# Mutating an antibody against a staphylococcal helix-turn-helix regulator

The target was a helix-turn-helix transcriptional regulator from Staphylococcus, or possibly one domain of it. Its site combined helices, a strand and loops, mixing hydrophobic and charged side chains. The binder was an antibody Fv.

Target sequence: MNIKARRKEINVALANRETNLKQVSKEIGMSPTNLYNIVGDKPTLKGALKLAKYLDGQLEDYFEIDIEE

Starting design: VH: EVQLQESGPGLVKPSETLSLTCTVSGDSLSSYLWNWIRQPPGRALEWMGYILSDGFSVYSLSLRSRITISRDTSKNQYSLRLSSVTAADTAMYYCALTDIRRLSTDYWGQGTTVTVSS VL: DIVLTQSPSSLSASVGDRVTITCRASESLSSRRSRFMHWFQQKPGKAPKLLIYLVSRLQSGVPSRFSGSGSGTDFTLTISSLQPEDFATYYCQQASWESFTFGQGTKLEIK

This is the structural model for those sequences.
């Protein structure tokens, strides 16, 4: 399953909330390193769902999911 | 090939907890969302929730306060607990597997009827 | 969340008829979300069976007389020439990783 963060959309949402990934990691109970990986090159479905929920959105608002395999 | 079978009591008293188990067989089971779906007599299908292979669960909003889905990886089983049941919870209960990428529900158990009655 | 309303709720038809069932979402779906529309067939006393996935893709083993289409708010299931084994209840479903929603069903009966 290929999951890719929509970095622009995530960064805009963080800026609108006047927060950053380090602070968000504390609020959703995830290590900063793990959350950096979620928005970087090692996203997991669980991590992506947690971040999207925190941002009051659905998974595909912030992550691209490749269903063509 | 993937196969699913529901098991559990067919009769539950009001205010008690409904508890069901689904036994799953097959390969590559981490590729699926592990669902519970129910259908009251003569009515539409209602999705209840799913669990991922790592234990992460997602529940329907209407049931979130009363539902728990858990899994036992050592037995290829997952379970449903629904607390504080009423007659409205009388239904056929299905376990089902949904492809994690396409979100299509390809495999269904045969279903088990649960009646909530004094 | 999304409510799916199927039309008609029931219909009577004859073998050989062309049948169209519609599924309407309560709000317009983005192109990403609208791709997760699926159709199921259910016969009395049996589990549902997947017919169409991702709006228009035919599940393995399903006859080519079944087809699906749609986008946005409106989706259709079509049976081009009704057969005796097609008398059943049909459900549409909108899926996401956050929730799954079924339509209320369409009962297809012999005229």
């Amino acid at each position: 399953m290929n999951i890719k963060a929509r970095r622009k959309e995530i960064n805009v949402a963080l800026a609108n909330r006047e927060t950053n990934l380090k602070q968000v990691s504390k609020e959703i109970g995830m290590s900063p390193t793990n959350l950096y990986n979620i928005v970087g090159d090692k996203p997991t479905l669980k991590g992506a769902l947690k971040l999207a929920k925190y941002l009051d959105g659905q998974l595909e608002d912030y992550f691209e999911i490749d269903i063509e395999e | 090939e993937v196969q699913l079978q529901e098991s559990g009591p067919g009769l539950v008293k009001p205010s008690e907890t409904l508890s069901l188990t689904c036994t799953v067989s097959g390969d590559s089971l981490s590729s699926y969302l592990w669902n519970w779906i129910r259908q009251p007599p003569g009515r539409a299908l209602e999705w209840m929730g799913y669990i991922l292979s790592d234990g992460f669960s997602v529940y329907s909003l209407s049931l979130r306060s009363r539902i728990t889905i858990s899994r036992d990886t050592s037995k290829n089983q997952y379970s449903l607990r629904l607390s504080s049941v009423t007659a409205a919870d009388t239904a056929m209960y299905y376990c089902a597997l949904t492809d994690i990428r396409r979100l299509s529900t390809d495999y269904w158990g045969q279903g088990t009827t649960v009646t909530v009655s004094s | 969340d999304i409510v799916l309303t199927q039309s008609p709720s029931s219909l009577s038809a004859s073998v050989g008829d062309r049948v169209t069932i519609t599924c309407r979402a309560s709000e317009s779906l983005s192109s990403r979300r609208s791709r997760f529309m699926h159709w199921f067939q259910q016969k009395p006393g049996k589990a549902p069976k997947l017919l169409i996935y991702l709006v228009s893709r035919l599940q393995s083993g399903v006859p080519s007389r079944f087809s699906g289409s749609g986008s946005g708010t409106d989706f259709t299931l079509t049976i081009s020439s009704l057969q005796p084994e097609d008398f059943a209840t049909y459900y549409c479903q909108q899926a996401s990783w956050e929730s799954f929603t079924f339509g209320q069903g369409t009962k297809l009966e012999i005229k």

Residues are numbered sequentially along each chain, not by an antibody scheme. At the start, light-chain Trp97 lay against target Met1, Leu45, Leu59, Glu60 and Ile65, while heavy-chain Phe56 covered target Lys46, Leu49 and Lys50. Both chains reached the target's tail of Ile67, Glu68 and Glu69.

All structures and binding effects here were computed, and none was tested experimentally. Each mutant was built on the best design so far, called the working design.

## Mutant 1

Swapping in heavy-chain Arg101Asp + Ser104Gly and light-chain Arg32Ser + Trp97Phe gave a weaker predicted binder. In CDR-L3, phenylalanine still reached target Met1, Leu45 and Leu59, but the smaller ring missed Glu60 and Ile65. In CDR-H3, Asp101 hydrogen-bonded to the backbone of target Met1 but let go of the tail. Reduced coverage may have explained the loss, though no mutation was isolated. The starting design was kept.

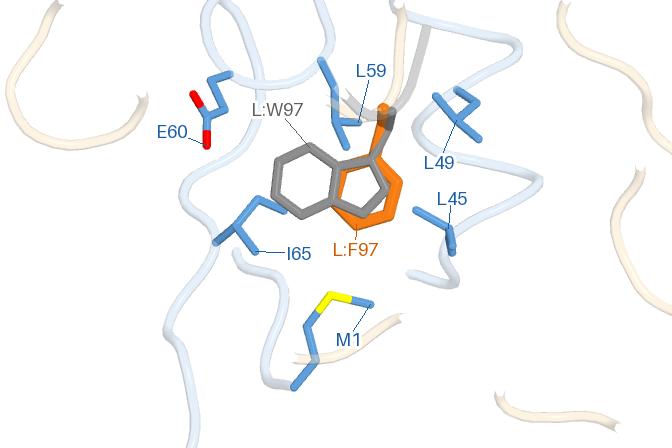
Light-chain Trp97Phe, with the old side chain gray, the new one orange, and target Met1, Leu45, Leu59, Glu60 and Ile65 blue. The close-ups each come from a single predicted structure, whose polar contacts are dashed; the text follows the consensus of the predictions, so the two can differ.

## Mutant 2

The change of heavy-chain Ile100Lys + light-chain Phe100Ala seemed to help predicted binding. In CDR-H3, lysine rested against target Met1 and Leu45 as isoleucine had, something its long hydrocarbon stem allows. Light-chain position 100, in CDR-L3, had no steady target contact before or after. The contacts did not explain the gain. Both mutations entered the working design.

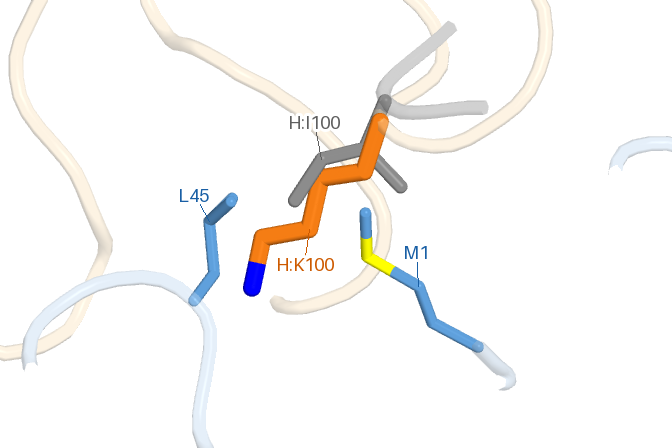
Heavy-chain Ile100Lys beside target Met1 and Leu45.

## Mutant 3

Introduced into the working design, heavy-chain Phe56Tyr + light-chain Ala95Ser produced a loss in predicted binding. The CDR-H2 ring gained a hydroxyl and still covered target Lys46, Leu49 and Lys50, while neither residue at light-chain position 95 engaged the target. No contact accounted for the loss, and the pair was dropped.

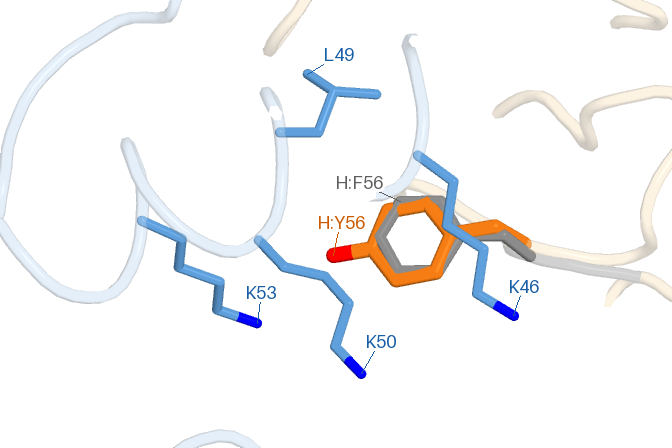
Heavy-chain Phe56Tyr beside target Lys46, Leu49, Lys50 and Lys53.

## Mutant 4

Modeling suggested that heavy-chain Phe56Glu + Arg101His and light-chain Arg33Ile + Leu54Ile greatly loosened binding. The mutant could not be placed reliably, so its contacts were unknown. Glutamate might seem suited to target Lys46 and Lys50, but it removed a ring that also covered hydrophobic Leu49. Light-chain Ile33 also lacked a polar side chain to replace arginine's hydrogen bond to target Gln58. Either could have contributed, and the set was discarded.

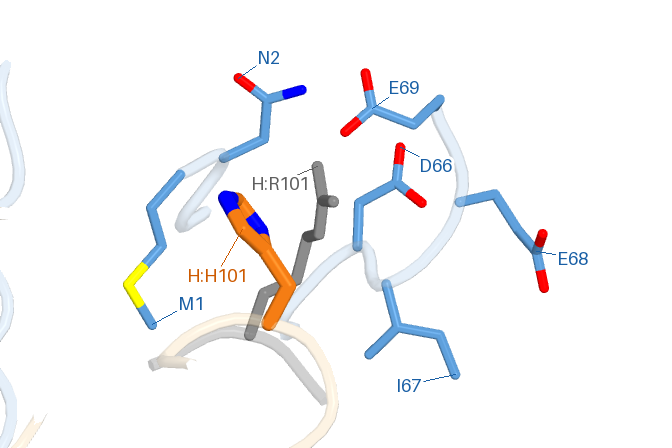
Heavy-chain Arg101His laid onto the earlier design's pose, near target Met1, Ile67, Glu68 and Glu69.

## Mutant 5

Heavy-chain Leu33Met + Lys100Arg and light-chain Arg32Tyr + Arg57Leu appeared to impair predicted binding severely. The antibody shifted, with Tyr32 of CDR-L1 lying across target Glu60, Ile65 and Ile67. Heavy-chain position 100 lost its hold on target Met1 and Leu45, and uncharged Leu57 in CDR-L2 gave up the salt bridge to target Glu68. The new contacts apparently did not compensate, so the working design stood.

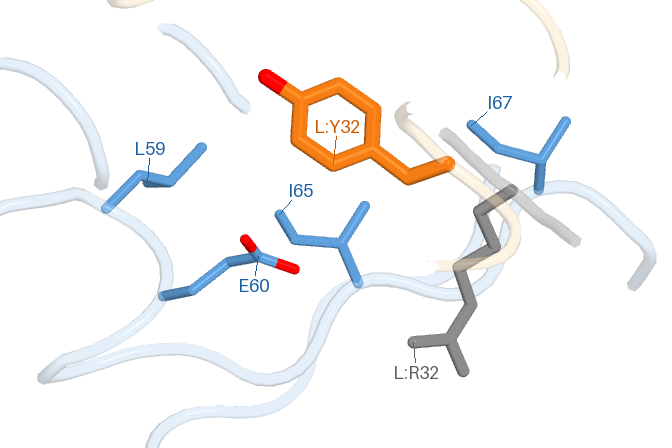
Light-chain Arg32Tyr near target Leu59, Glu60, Ile65 and Ile67, with the old binder laid onto the new pose.

## Mutant 6

With heavy-chain Phe56Tyr + Arg101Asp swapped in, the antibody was predicted to bind much like the working design. Tyrosine kept the ring's contacts. Asp101 sat against target Met1 instead of Ile67 and Glu69, as might be expected of an acid near an acidic tail, and light-chain Arg57 lost its salt bridge to target Glu68. Why these losses carried no clear cost was not evident. Neither mutation was kept.

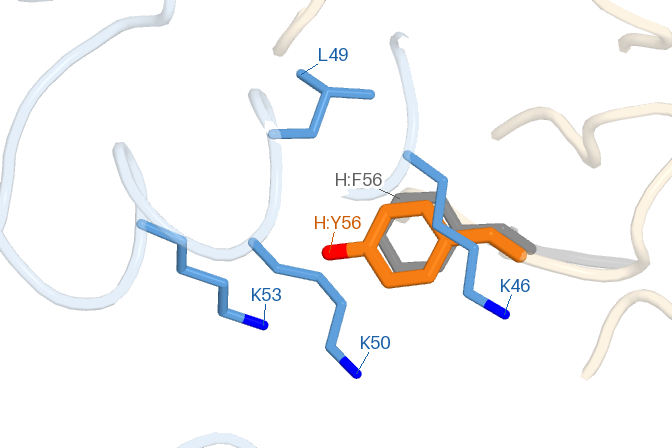
Heavy-chain Phe56Tyr with target Lys46, Leu49, Lys50 and Lys53.

## Mutant 7

The combination of heavy-chain Phe56Tyr + Arg101Ser and light-chain Arg35Lys + Glu98Thr seemed to hurt predicted binding badly. The short Ser101 only grazed the tail. Lys35 in CDR-L1, though still positive, lost the salt bridge to target Glu60. Thr98 in CDR-L3 hydrogen-bonded to target Gln58 instead of the Leu59 backbone. Light-chain Leu54 and Arg57 also lost contacts with the tail, suggesting accumulated damage. The set was rejected.

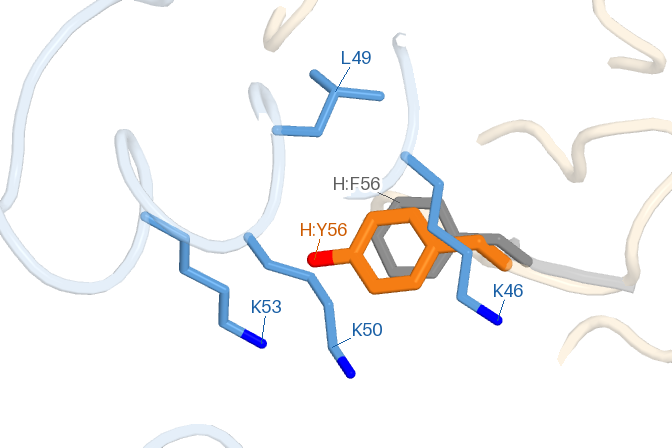
Heavy-chain Phe56Tyr facing target Lys46, Leu49, Lys50 and Lys53.

## Mutant 8

The modeled complex suggested that heavy-chain Asp54Glu + light-chain Phe36Leu tightened binding. In CDR-H2, aspartate had only brushed target Lys46, whereas Glu54 hydrogen-bonded to it through its own backbone. Leu36 in CDR-L1 still touched target Ile67.

Contacts along the tail also rearranged. Heavy-chain Arg101 traded target Ile67 for a backbone-to-backbone hydrogen bond with Glu68, and heavy-chain Arg102 formed a salt bridge to that same glutamate. Light-chain Arg35 released target Glu60 and Ile67. The new grip on the tail plausibly explained the gain, though neither mutation could be credited alone. Both were carried forward.

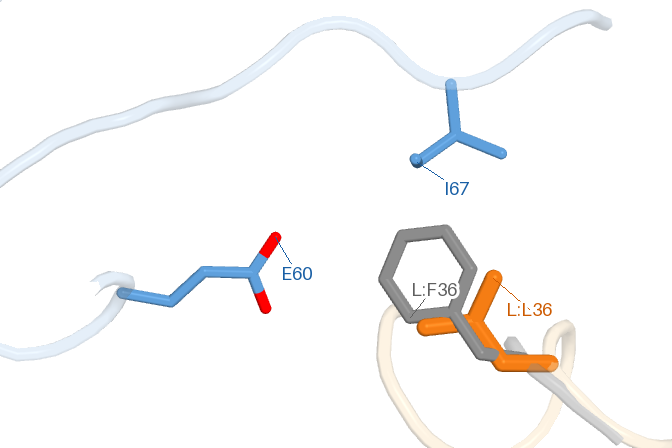
Light-chain Phe36Leu beside target Glu60 and Ile67.

## Mutant 9

Introduced into the working design, heavy-chain Arg101Lys + Arg102Asn produced a loss in computed binding. Lys101 preserved the backbone bond to target Glu68, but the shorter, neutral Asn102 could form no salt bridge. Light-chain Arg57 switched its own bridge from target Glu68 to Glu69. Poorer charge pairing at Glu68 was a likely explanation, and the pair was dropped.

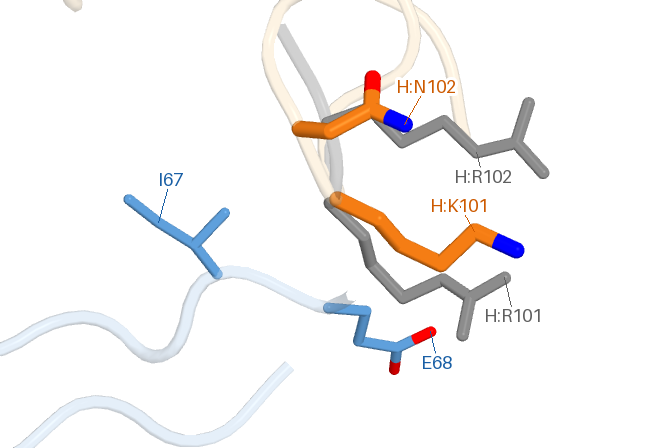
Heavy-chain Arg101Lys + Arg102Asn beside target Ile67 and Glu68.

## Mutant 10

Heavy-chain Glu54Asp + Arg101Asp appeared to impair predicted binding greatly. Asp54 touched target Lys46 but lacked the hydrogen bond. Asp101 kept its backbone bond to target Glu68, holding two acids close together. Repulsion may have mattered more here than in mutant 6, where Asp101 lay by target Met1, but its effect could not be separated from the reversal at position 54. Neither was kept.

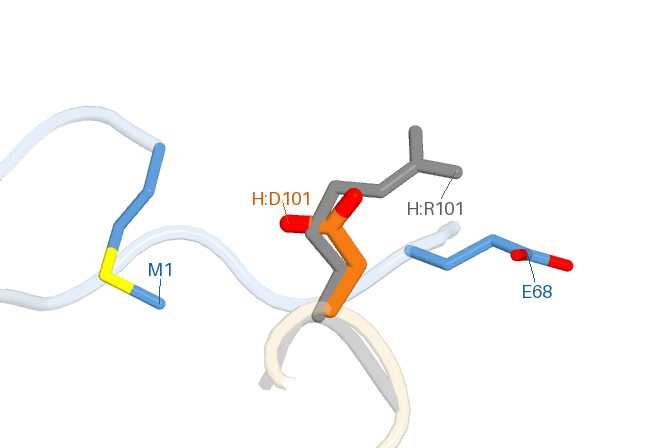
Heavy-chain Arg101Asp with target Met1 and Glu68.

## Mutant 11

Swapping in heavy-chain Phe56Tyr and light-chain Ser30Asn + Ser31Pro + Val55Leu gave a stronger predicted binder. Tyrosine covered the same helical patch as phenylalanine, and the three light-chain positions made no steady target contact. Elsewhere, heavy-chain Leu103 and light-chain Arg32 closed onto target Ile67, and light-chain Trp97 gained a hydrogen bond to target Glu60.

Proline restricts backbone motion, so a reshaped CDR-L1 was one possible cause. Tyrosine could not be credited, since earlier mutants carrying it had shown no gain. All four mutations joined the working design.

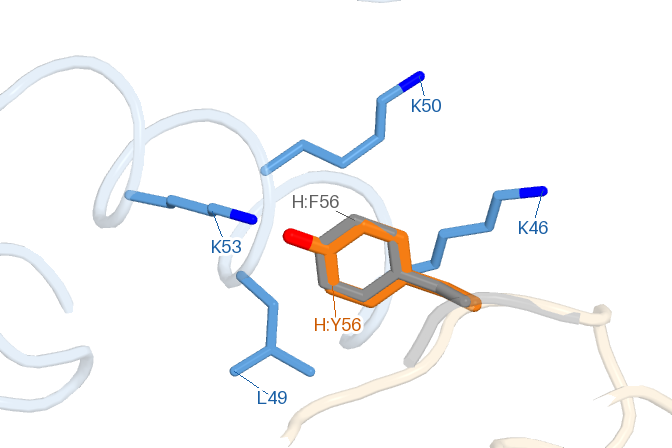
Heavy-chain Phe56Tyr alongside target Lys46, Leu49, Lys50 and Lys53.

## Mutant 12

The change of heavy-chain Tyr56Phe + Arg102Lys and light-chain Tyr53Phe + Leu54Phe seemed to hurt modeled binding. Phe56 kept its contacts, framework position 53 lost a marginal one, and Phe54 in CDR-L2 spread across the tail. However, target Glu68 lost its salt bridges to heavy-chain position 102 and light-chain Arg57. Lysine may have been a poor substitute for arginine's longer reach and broad charged group. The set was discarded.

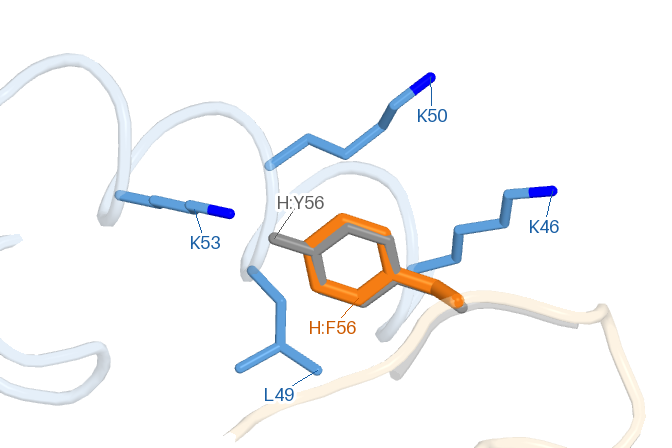
Heavy-chain Tyr56Phe beside target Lys46, Leu49, Lys50 and Lys53.

## Mutant 13

Introduced into the working design, heavy-chain Leu103Val + light-chain Trp97Asn produced a large loss in predicted binding. No trustworthy pose emerged. Small, polar asparagine was unlikely to replace tryptophan across hydrophobic target Met1, Leu45, Leu59 and Ile65, and valine shortened the CDR-H3 side chain that had reached target Ile67. Both mutations were rejected.

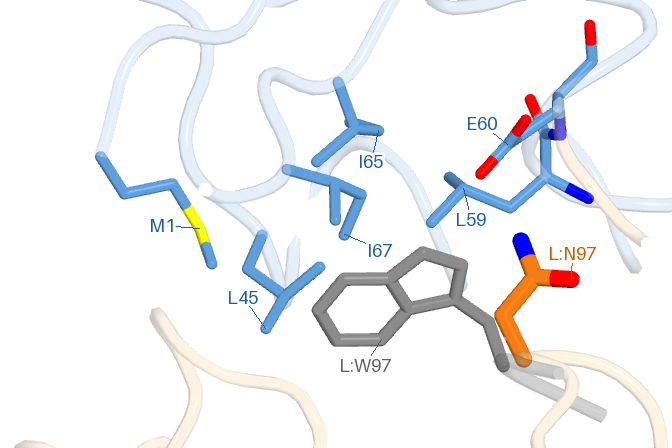
Light-chain Trp97Asn laid onto the earlier design's pose, among target Met1, Leu45, Leu59, Glu60, Ile65 and Ile67.

## Mutant 14

The modeled complex suggested that heavy-chain Lys100Tyr and light-chain Arg35Ile + Leu54Tyr + Arg57Lys loosened binding sharply. Tyr100 kept target Met1 but lost Leu45, and Tyr54 moved from target Glu68 to Ile67. Ile35 and Lys57 made none of the arginines' bonds to the tail. Heavy-chain Arg101 and Arg102 also lost contacts with target Glu68, suggesting that this polar network had unraveled. The working design stood.

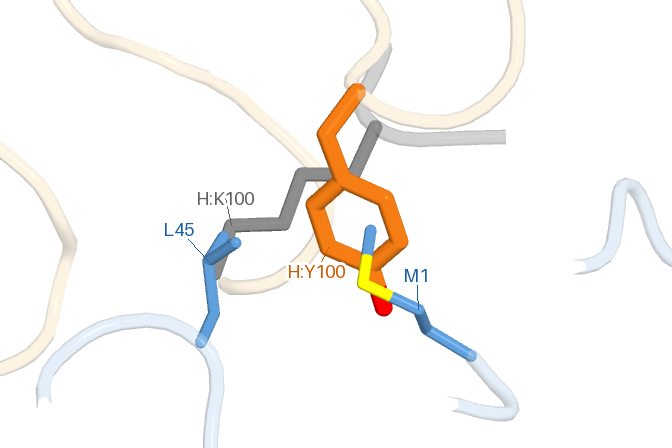
Heavy-chain Lys100Tyr beside target Met1 and Leu45.

## Mutant 15

Heavy-chain Tyr56Leu + Leu103Tyr and light-chain Arg35Pro + Arg57Ile appeared to impair computed binding severely. The pose was too uncertain to interpret. The two arginines had hydrogen-bonded to the backbone of target Glu68 and Glu69, which proline and isoleucine side chains cannot do. Altered packing at the two heavy-chain positions may have added to the loss. Nothing was carried forward.

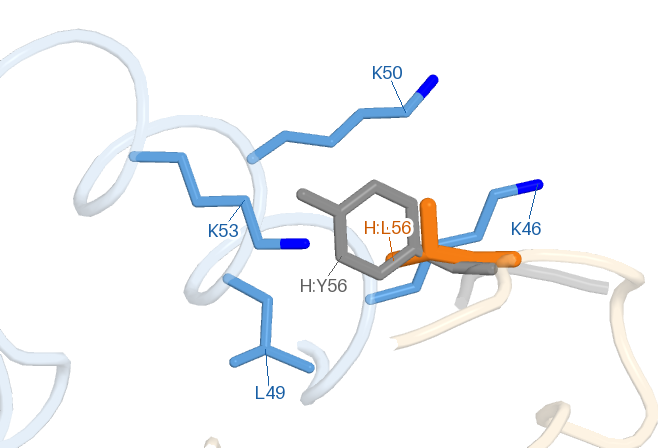
Heavy-chain Tyr56Leu with target Lys46, Leu49, Lys50 and Lys53.

## Mutant 16

With heavy-chain Tyr56Ile + light-chain Arg35Lys swapped in, the antibody ended up a weaker predicted binder. Isoleucine reached the same target residues as tyrosine, though without a flat ring. Lys35 exchanged the hydrogen bond to the target Glu68 backbone for a salt bridge to Glu69, and heavy-chain Leu103 slipped off target Ile67. The new bridge apparently did not offset these changes, and the pair was dropped.

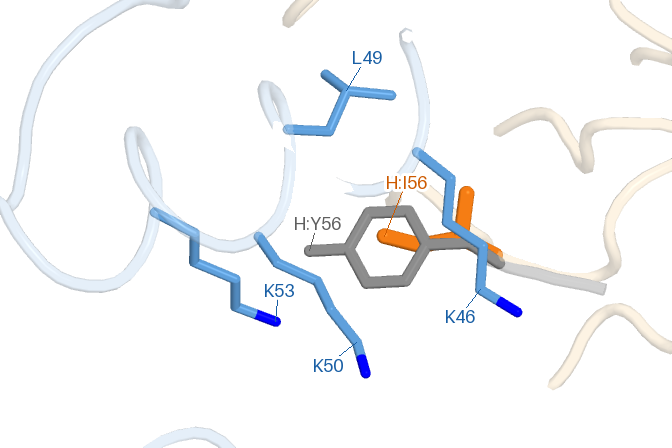
Heavy-chain Tyr56Ile beside target Lys46, Leu49, Lys50 and Lys53.

## Mutant 17

The change of heavy-chain Arg101Lys + light-chain Arg32Lys seemed to leave predicted binding about the same. Lys101 retained the backbone bond to target Glu68. Lys32 reproduced arginine's salt bridge to target Glu60, hydrogen bond to the Ile65 backbone and contact with Ile67. Light-chain Trp97 lost touch with target Glu60, but lysine appeared adequate at both mutated positions. With no gain, the working design stayed.

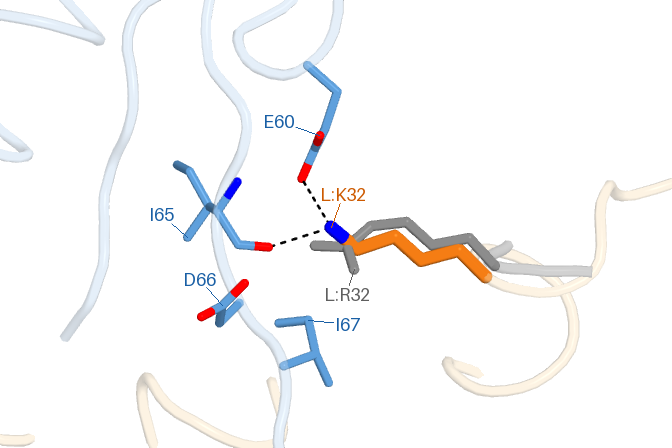
Light-chain Arg32Lys near target Glu60, Ile65, Asp66 and Ile67.

## Mutant 18

Introduced into the working design, heavy-chain Tyr56Leu + light-chain Tyr53Lys produced a loss in predicted binding. Leucine still met target Lys46, Leu49 and Lys50, while Lys53 formed no salt bridge with target Glu68, which tyrosine had brushed. As in mutant 16, heavy-chain Leu103 left target Ile67. Both results hinted at a preference for a ring at heavy-chain position 56, without isolating it. The pair was not kept.

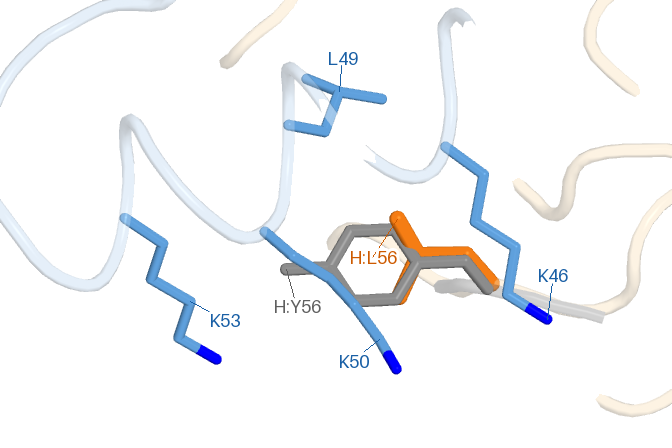
Heavy-chain Tyr56Leu facing target Lys46, Leu49, Lys50 and Lys53.

## The final design and what the target favored

Mutant 11 was the best design, predicted to bind far better than the start. It carried heavy-chain Asp54Glu + Phe56Tyr + Ile100Lys and light-chain Ser30Asn + Ser31Pro + Phe36Leu + Val55Leu + Phe100Ala.

Final design: VH: EVQLQESGPGLVKPSETLSLTCTVSGDSLSSYLWNWIRQPPGRALEWMGYILSEGYSVYSLSLRSRITISRDTSKNQYSLRLSSVTAADTAMYYCALTDKRRLSTDYWGQGTTVTVSS VL: DIVLTQSPSSLSASVGDRVTITCRASESLNPRRSRLMHWFQQKPGKAPKLLIYLLSRLQSGVPSRFSGSGSGTDFTLTISSLQPEDFATYYCQQASWESATFGQGTKLEIK

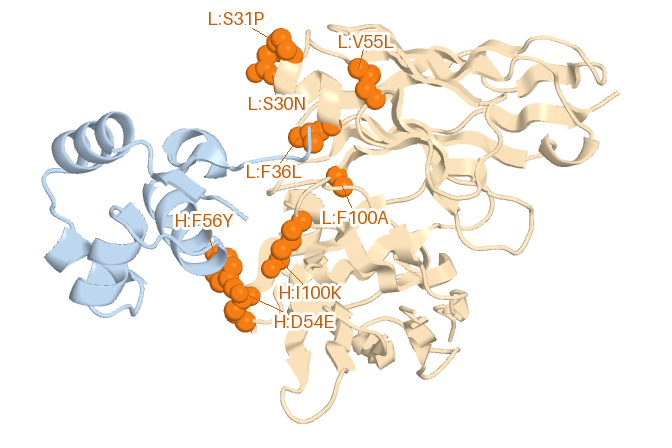
The final complex, with the target pale blue, the binder pale orange, and side chains that differ from the start as orange spheres.

The predictions favored two aromatic anchors: light-chain Trp97 on the hydrophobic patch of target Met1, Leu45, Leu59 and Ile65, and a ring at heavy-chain position 56 across target Lys46, Leu49 and Lys50. Around them, heavy-chain Leu52 and Lys100 covered target Leu45, heavy-chain Leu103 met target Ile67, and heavy-chain Glu54 and light-chain Glu98 supplied hydrogen bonds.

At the acidic tail, they favored arginine at heavy-chain position 102 and light-chain positions 35 and 57, centered on target Glu68. Either arginine or lysine served at heavy-chain position 101 and at light-chain position 32, the partner of target Glu60.

The predictions argued against shrinking the anchors, replacing those three arginines even with lysine, or placing an acid against target Glu68. Because every mutant combined mutations, these preferences remained inferences from recurring patterns.